Interviewer: The target is accessory secretory protein Asp3 from Streptococcus, possibly just one domain of it.

Target sequence: MFRNKKSEILWGLNHKAYMYGSKIVKRQDGSVQFYNPLVPSGTEIQSWVAIQNYQADRTQPALPLLKKGHSYDLTANLEAVPTGSVFLKVSFLDRYDNEIKQLIEKSTHMTFIYPHEAYTYRISLLSAGVKELDFYNLKLEETGEEHV

Starting binder: GSLEELYDELYELYQNYYDDDPDAFMAKMYPVLEKIEKYGDKEFKEDVKSFLKYLIRFEDSEEIKKFLRSFIKRLSQ

Structure prediction before any mutation:
């Protein structure tokens, strides 16, 4: 029996997060409490990247490289106040860091196919009015090859 | 440069890797890694080793991890 690849991604570094007026408390298990009642709508609360070139590894990318044409499940394990106030965004980028495609899901779960034209990708949490966030992890699981 | 082209080739080979053919993947990677071993300078070899370690961190295949670790060793000489 073959098993699909599964990755766990923790919050990571605060300098990738929205820091303006935010209180961010890291717990020993890597989970994070984020509090900010004044986050502008559409703000990226936190983001994660994969490696892009051999000189770009100083901050150790949090995301795995994905396989072109393969399908993936992305789950954000988090609790937001108000309920439903955090969206998932996946941005597919070319070699020059230009966004060639984006997917936004108004939930904590997304399925996607990694486009053949993507060079790398970025995952973001978007505010849709979030004031308080308990973030535990992201889970990224490969679900198959060549999915339409 | 030409060293950057070798890295780009490794990067593209990994992104096109299919789980059901690890032997084909390793066969395609091997000549590129040999060129890096032969022609890469010390700093480039350290950067490539960093990339291979990153790949291992997320790799489930013991066969692929063993292959990558063996080249990390070769590039450390």
């Amino acid at each position: 029996m073959f098993r699909n690849k599964k990755s766990e991604i923790l919050w990571g570094l605060n300098h990738k997060a929205y820091m303006y007026g935010s209180k961010i408390v890291k717990r020993q298990d890597g989970s994070v409490q984020f509090y900010n009642p004044l986050v502008p709508s559409g703000t990226e609360i936190q983001s994660w990247v994969a490696i892009q070139n051999y000189q770009a590894d100083r901050t150790q990318p949090a995301l795995p490289l994905l396989k072109k044409g393969h399908s993936y499940d992305l789950t954000a394990n988090l609790e937001a106040v108000p309920t439903g106030s955090v969206f998932l965004k996946v941005s597919f980028l070319d070699r020059y860091d230009n966004e060639i495609k984006q997917l936004i899901e108004k939930s904590t779960h997304m399925t996607f196919i990694y486009p053949h034209e993507a060079y790398t990708y970025r995952i973001s949490l978007l505010s849709a009015g979030v004031k308080e966030l308990d973030f535990y992890n992201l889970k990224l699981e490969e679900t198959g090859e060549e999915h339409v | 440069g030409s060293l950057e082209e070798l890295y780009d080739e490794l990067y593209e080979l990994y992104q096109n890797y299919y789980d059901d053919d690890p032997d084909a993947f390793m066969a395609k990677m091997y000549p590129v890694l040999e060129k890096i071993e032969k022609y890469g300078d010390k700093e480039f070899k350290e950067d490539v080793k960093s990339f291979l370690k990153y790949l291992i961190r997320f790799e489930d295949s013991e066969e692929i991890k063993k292959f990558l670790r063996s080249f990390i060793k070769r590039l450390s000489q």

Designer: All structures and binding outcomes here are predicted from models of the complex, not measured.

Interviewer: The first trial combines D19A, F44A and D60L in the binder. What happens?

Designer: They are predicted to impair binding. The binder's Asp19 forms a salt bridge with target Lys67, its Phe44 lies against target Tyr54, and its Asp60 touches target Lys5. The mutant cannot be placed reliably, so no single mutation can be blamed. The starting design remains the baseline.

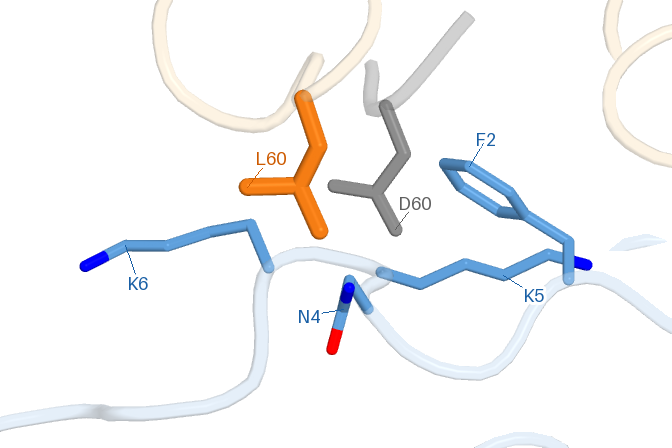
D60L near target Phe2, Asn4, Lys5 and Lys6, with the old side chain gray, the new one orange and target residues blue. In every panel, a dashed line is a polar contact in that particular model; the text follows the consensus of the predictions, so the two can differ.

Interviewer: What about Y17A with D20E?

Designer: Predicted affinity rises, and the pair enters the baseline. Binder loop position 17 trades target Lys67 for Phe2, while binder Tyr18 takes over the Lys67 contact. Binder Asp20 sits near the like-charged target Glu145, whereas Glu20 grazes target Phe2 instead. Relieving that repulsion may help, though the mutations' effects cannot be separated.

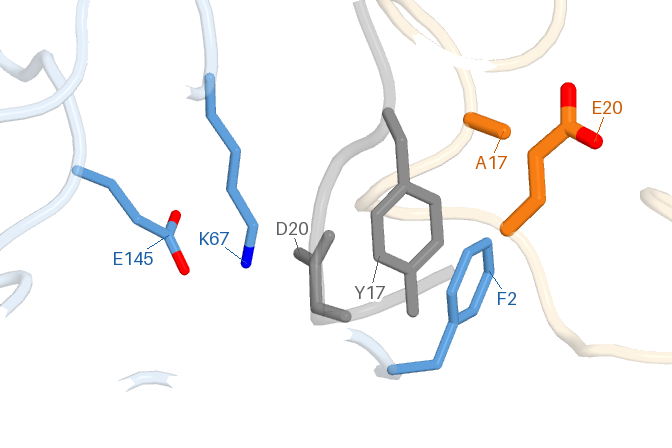
Y17A and D20E with target Phe2, Lys67 and Glu145.

Interviewer: Next come Y7R and R57F.

Designer: The calculation strongly disfavors them, so the baseline stays. On helix 1, binder Tyr7 rests against target Tyr54. On helix 3, binder Arg57 donates a hydrogen bond to the backbone of target Pro61, which a phenylalanine side chain cannot do. The mutant has no dependable placement to inspect.

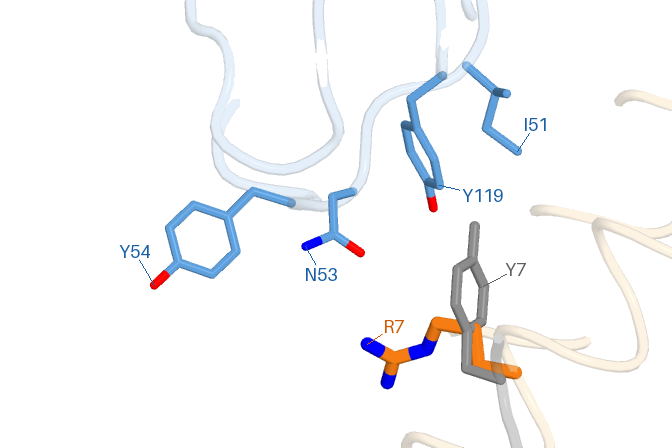
Y7R beside target Ile51, Asn53, Tyr54 and Tyr119.

Interviewer: And Y7F alone?

Designer: This is expected to be a weaker binder and is dropped. The binder's ring still meets target Tyr54, but elsewhere its contacts with target Arg3 and Asn4 are lost. The local contacts do not explain why the hydroxyl matters.

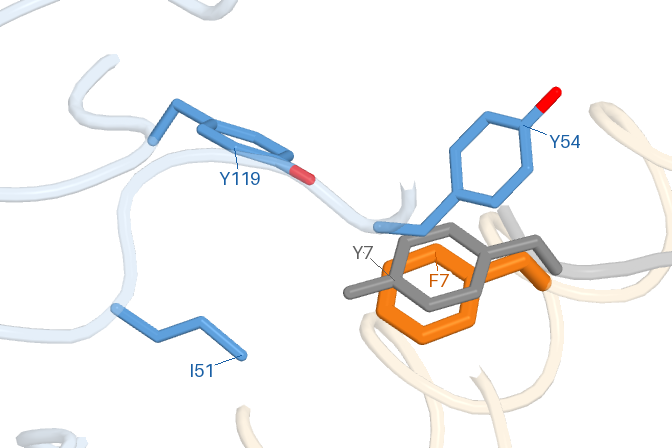
Y7F with target Ile51, Tyr54 and Tyr119.

Interviewer: How do Y11I, E12D and Y18G fare together?

Designer: Predicted affinity is essentially unchanged, and the baseline stands. Binder Ile11 lacks the tyrosine's contact with target Leu65 and its hydrogen bond to the target Tyr119 backbone. Binder Gly18 only brushes target Lys67 and His70. However, binder Asp12 gains a salt bridge with target Lys68, so gains and losses may cancel.

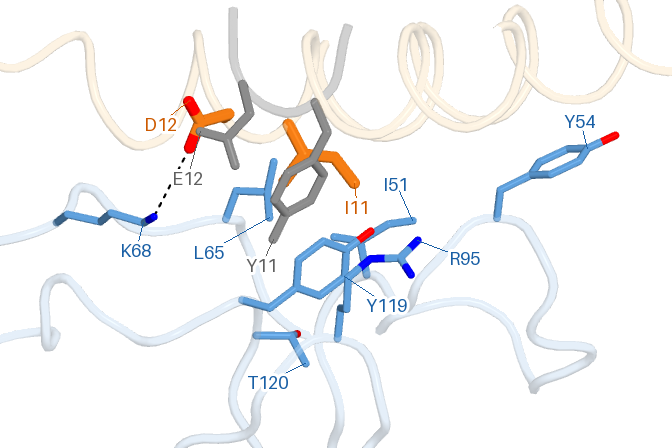
Y11I and E12D near target Leu65, Lys68, Arg95 and Tyr119.

Interviewer: What does D47N do?

Designer: The modelled interface is about as good as before, so the mutation is not adopted. Both side chains at this position on binder helix 3 lie against target Tyr54. They are similar in size, and the charge seems to matter little here.

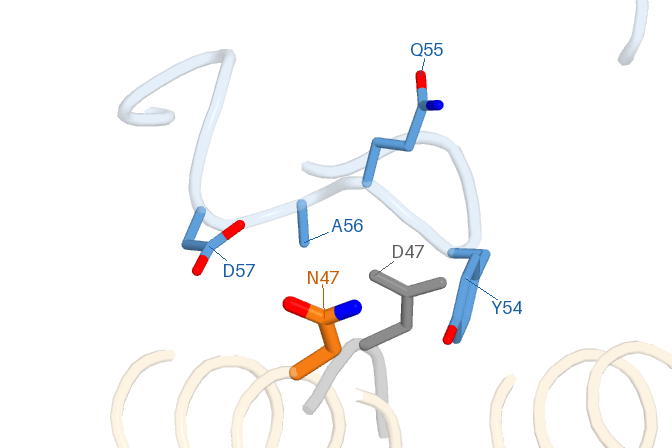
D47N beside target Tyr54, Gln55, Ala56 and Asp57.

Interviewer: Over on binder helix 2, what about F25H?

Designer: Predicted affinity falls, and the binder keeps Phe25. Either ring touches target Phe2, but histidine is smaller and more polar, probably a poorer partner for a hydrophobic ring. Binder Phe58 also loses a backbone hydrogen bond with target Asn4.

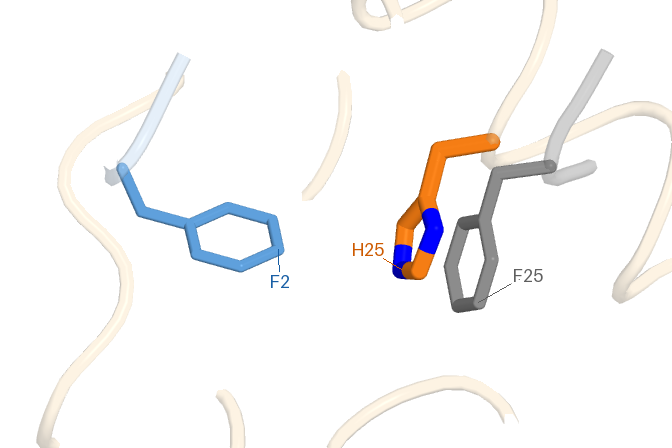
F25H against target Phe2.

Interviewer: And R57H?

Designer: It is predicted to impair binding severely and is rejected. The binder's arginine reaches the backbone of target Pro61, and histidine may be too short to replace it. That is an inference, because the model cannot settle on how this mutant sits.

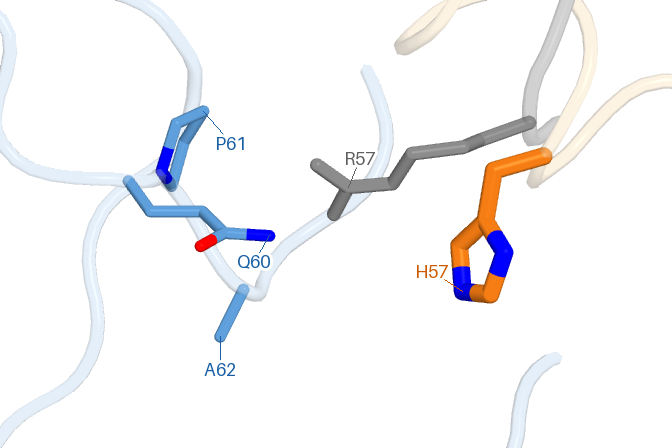
R57H near target Gln60, Pro61 and Ala62.

Interviewer: Back on helix 1, what comes of Y11K?

Designer: Predicted affinity rises sharply, making this the baseline. Binder Lys11 gives up the tyrosine's contact with target Ile51 but still touches target Leu65 and Tyr119 and bonds to the latter's backbone. Binder Asp8 now hydrogen-bonds to target Tyr119, and binder Glu4 pairs with target Arg95. Lysine may work by keeping the backbone bond, which isoleucine cannot, while leaving its neighbors more room than tyrosine does.

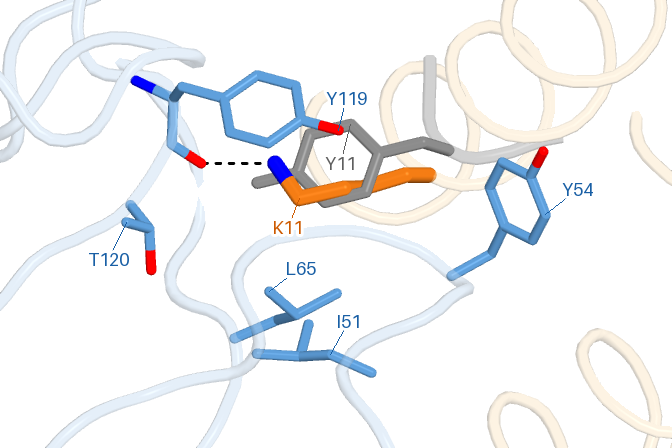
Y11K among target Ile51, Tyr54, Leu65, Tyr119 and Thr120.

Interviewer: Then we have E4P, D47N and S50F.

Designer: The modelled interface improves, and all three join the baseline. Binder Ser50 contacts target Asp57, whereas Phe50 spreads across target Ile51 and the loop from Arg58 to Pro61, its backbone bonding to Gln60. Binder Asn47 removes a like-charge encounter with target Asp57 and bonds to the target Tyr54 backbone. Binder Pro4 still touches target Tyr54 but forfeits the Arg95 salt bridge. The added aromatic packing is a plausible contributor, though this trial does not isolate it.

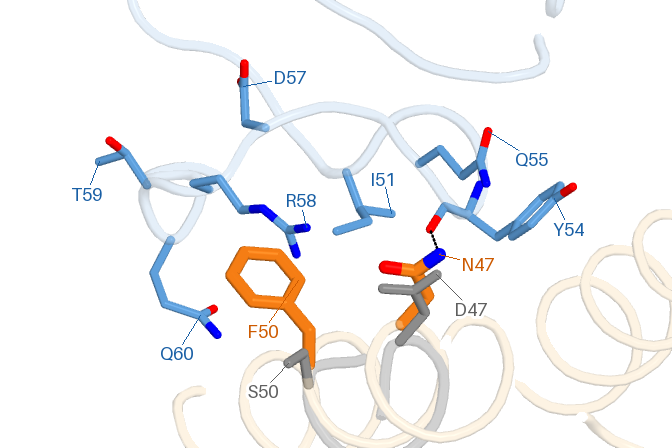
S50F and D47N with target Ile51, Tyr54, Asp57, Arg58 and Gln60.

Interviewer: What follows from E20S with F50A?

Designer: The calculation disfavors the pair, and neither is kept. Binder Ala50 only skims target Arg58 and Gln60, losing the ring's broad coverage. Binder Ser20 has no lasting contact, but Glu20 merely grazes target Arg3, so the missing ring is the likelier cause.

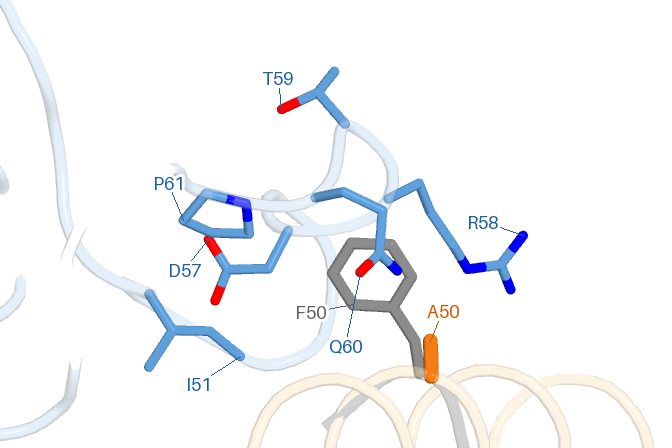
F50A beside target Ile51 and the loop from Asp57 to Pro61.

Interviewer: How about F44V?

Designer: A weaker binder is expected, so the baseline holds. The binder's Phe44 presses against target Tyr54, while valine hardly reaches it. Being hydrophobic is apparently not enough without the ring's length and surface.

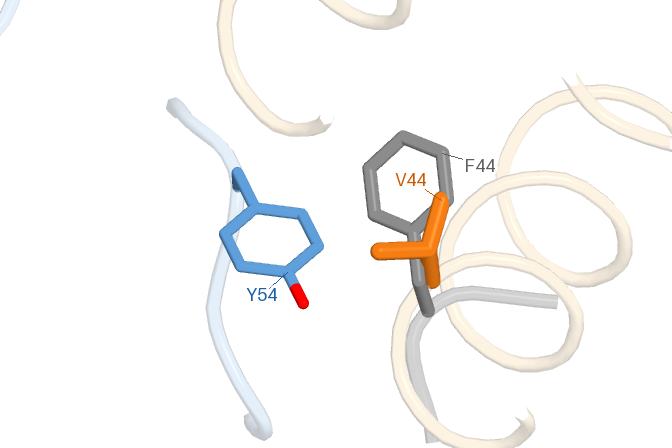
F44V next to target Tyr54.

Interviewer: What do E12K, N16Q and E59M do together?

Designer: The modelled interface deteriorates badly, and they are discarded. Charge reversal at binder position 12 breaks the salt bridge with target Lys68. Binder Met59 touches target Phe2 but loses the glutamate's salt bridge to target Arg3 and hydrogen bond to Asn4. Binder position 16 makes only glancing contact either way, so the lost charge pairs are the main suspects.

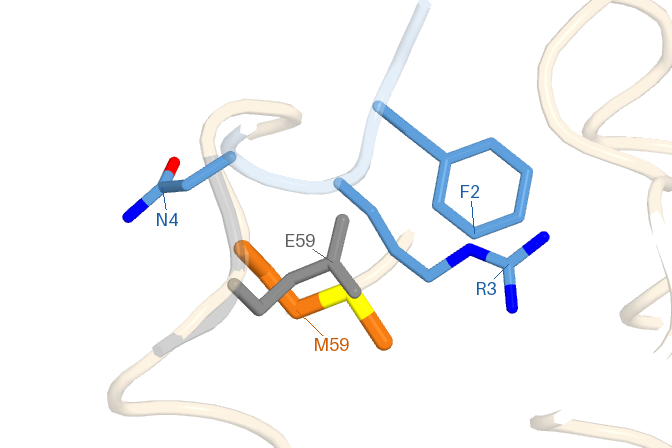
E59M with target Phe2, Arg3 and Asn4.

Interviewer: And F58Y with E59S?

Designer: Predicted affinity drops steeply, leaving the baseline as it is. Binder Tyr58 stays against target Pro64 but exchanges packing on target Leu63 for a bond to its backbone. Binder Ser59 bonds to target Arg3 through its own backbone and loses the salt bridge. The new hydrogen bonds seem not to repay the lost packing and charge.

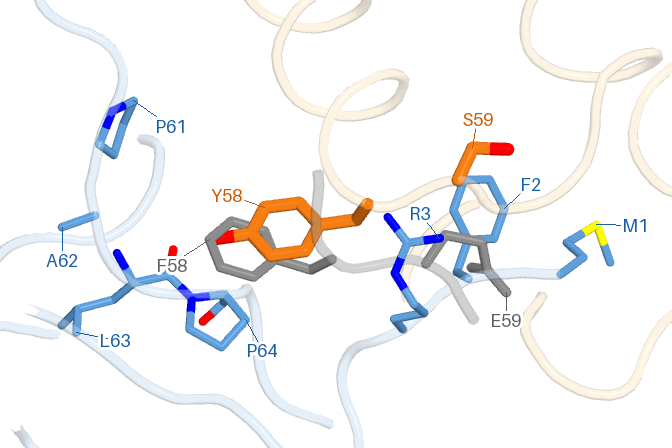
F58Y and E59S near target Phe2, Arg3, Leu63 and Pro64.

Interviewer: What about E59Y by itself?

Designer: It is predicted to impair binding and is set aside. The binder's tyrosine lies against target Phe2 and Arg3, without the salt bridge or the bond to target Asn4. Methionine and serine lose these too, suggesting that the carboxylate is what suits this spot.

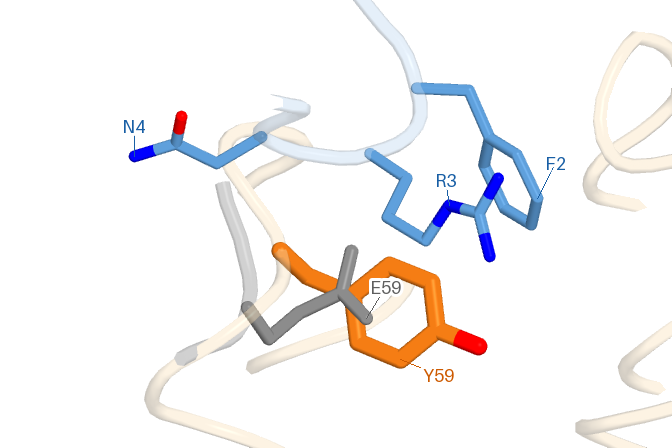
E59Y beside target Phe2, Arg3 and Asn4.

Interviewer: And F58Y by itself?

Designer: This is expected to be a much weaker binder, so Phe58 stays. Binder Tyr58 keeps target Pro64 but loses Leu63, as does binder Tyr54, and binder Arg57 lets go of the target Pro61 backbone. The extra hydroxyl probably disturbs a close fit along this loop, and it could account for much of the earlier result with E59S.

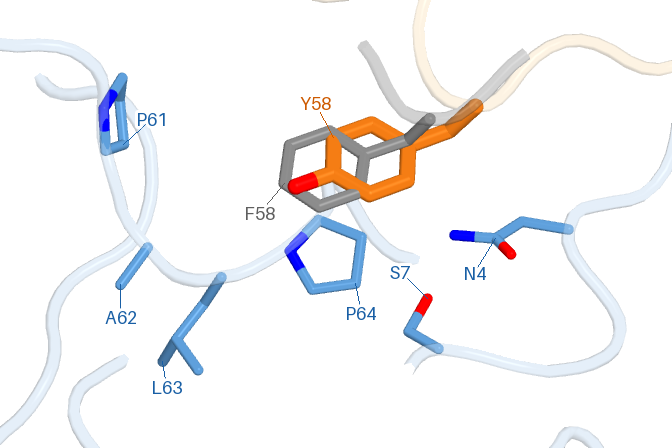
F58Y near target Pro61, Ala62, Leu63 and Pro64.

Interviewer: How do Y7F, Y14V and N47D turn out?

Designer: They are heavily disfavored by the calculation and not retained. Binder Phe7 loses target Asn53 and the hydrogen bond that Tyr7 makes in this baseline to the target Gln52 backbone. Binder Val14 leaves target Leu65 and makes a backbone bond to Arg3. Binder Asp47 swaps its bond to the target Tyr54 backbone for a salt bridge with target Arg58. Their individual shares are unclear.

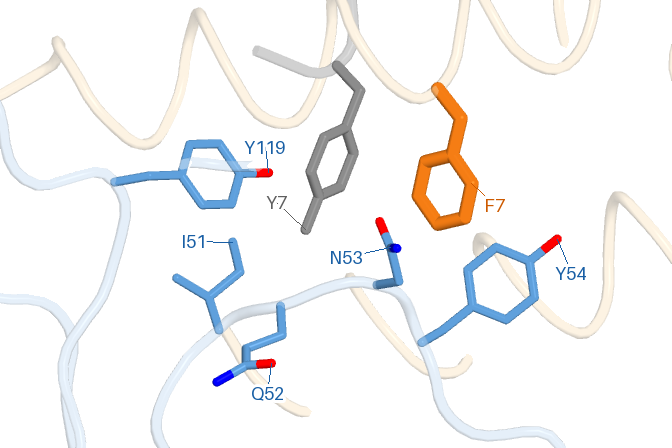
Y7F with target Ile51, Gln52, Asn53, Tyr54 and Tyr119.

Interviewer: What happens with Y14I?

Designer: The modelled interface deteriorates greatly, and the baseline is unchanged. Binder Ile14 keeps the tyrosine's contact with target Leu65 and adds Phe2 and Ile51, but the whole binder shifts. Its Tyr7 loses target Gln52 and Asn53, and its Asp8 loses target Arg95. Tyrosine may help hold helix 1 in register, which extra local contacts cannot replace.

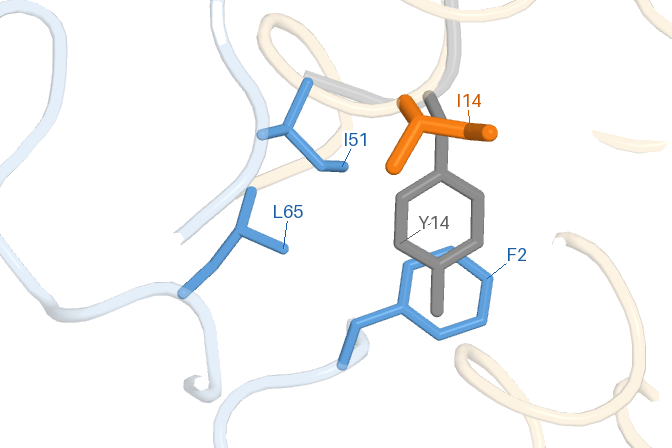
Y14I near target Phe2, Ile51 and Leu65, with the old binder laid onto the new pose.

Interviewer: Which design is best overall?

Designer: The one carrying E4P, Y11K, Y17A, D20E, D47N and S50F. It is expected to be a much stronger binder than the start, and its interface is modelled with confidence.

Final binder: GSLPELYDELKELYQNAYDEDPDAFMAKMYPVLEKIEKYGDKEFKENVKFFLKYLIRFEDSEEIKKFLRSFIKRLSQ

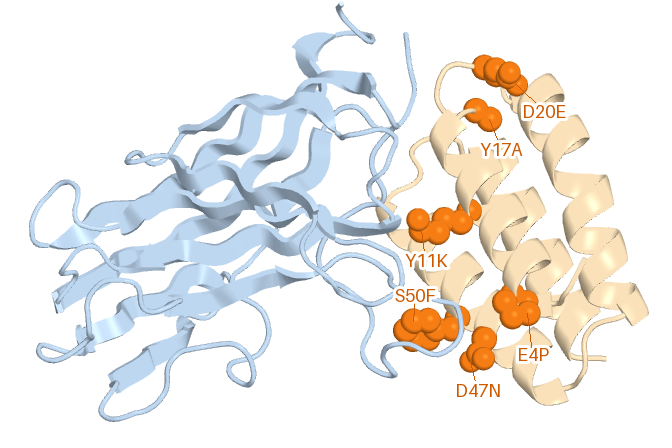
The whole final complex, with the target pale blue, the binder pale orange and side chains that differ from the start as orange spheres.

Interviewer: So what does this target want from a binder?

Designer: The predictions favor aromatic side chains along the target's loop from Ile51 to Leu65. The binder's Tyr7 and Phe44 meet target Tyr54, its Phe50 covers target Arg58 to Pro61, its Phe58 rests on target Leu63 and Pro64, and its Tyr14 touches target Leu65. Binder Phe51 and Tyr54 also lie on this loop, though neither is varied.

Around that packing, they favor long hydrogen-bond donors that reach the target's backbone: binder Lys11 to target Tyr119 and binder Arg57 to target Pro61. Acidic side chains at binder positions 8, 12 and 59 complement target Arg95, Lys68 and Arg3, respectively.

The predictions argue against shrinking the binder's rings at 14, 44 and 50, putting histidine at 25 or 57, or removing the charge at 59. Even a hydroxyl matters: tyrosine is favored at binder position 7, but phenylalanine at 58.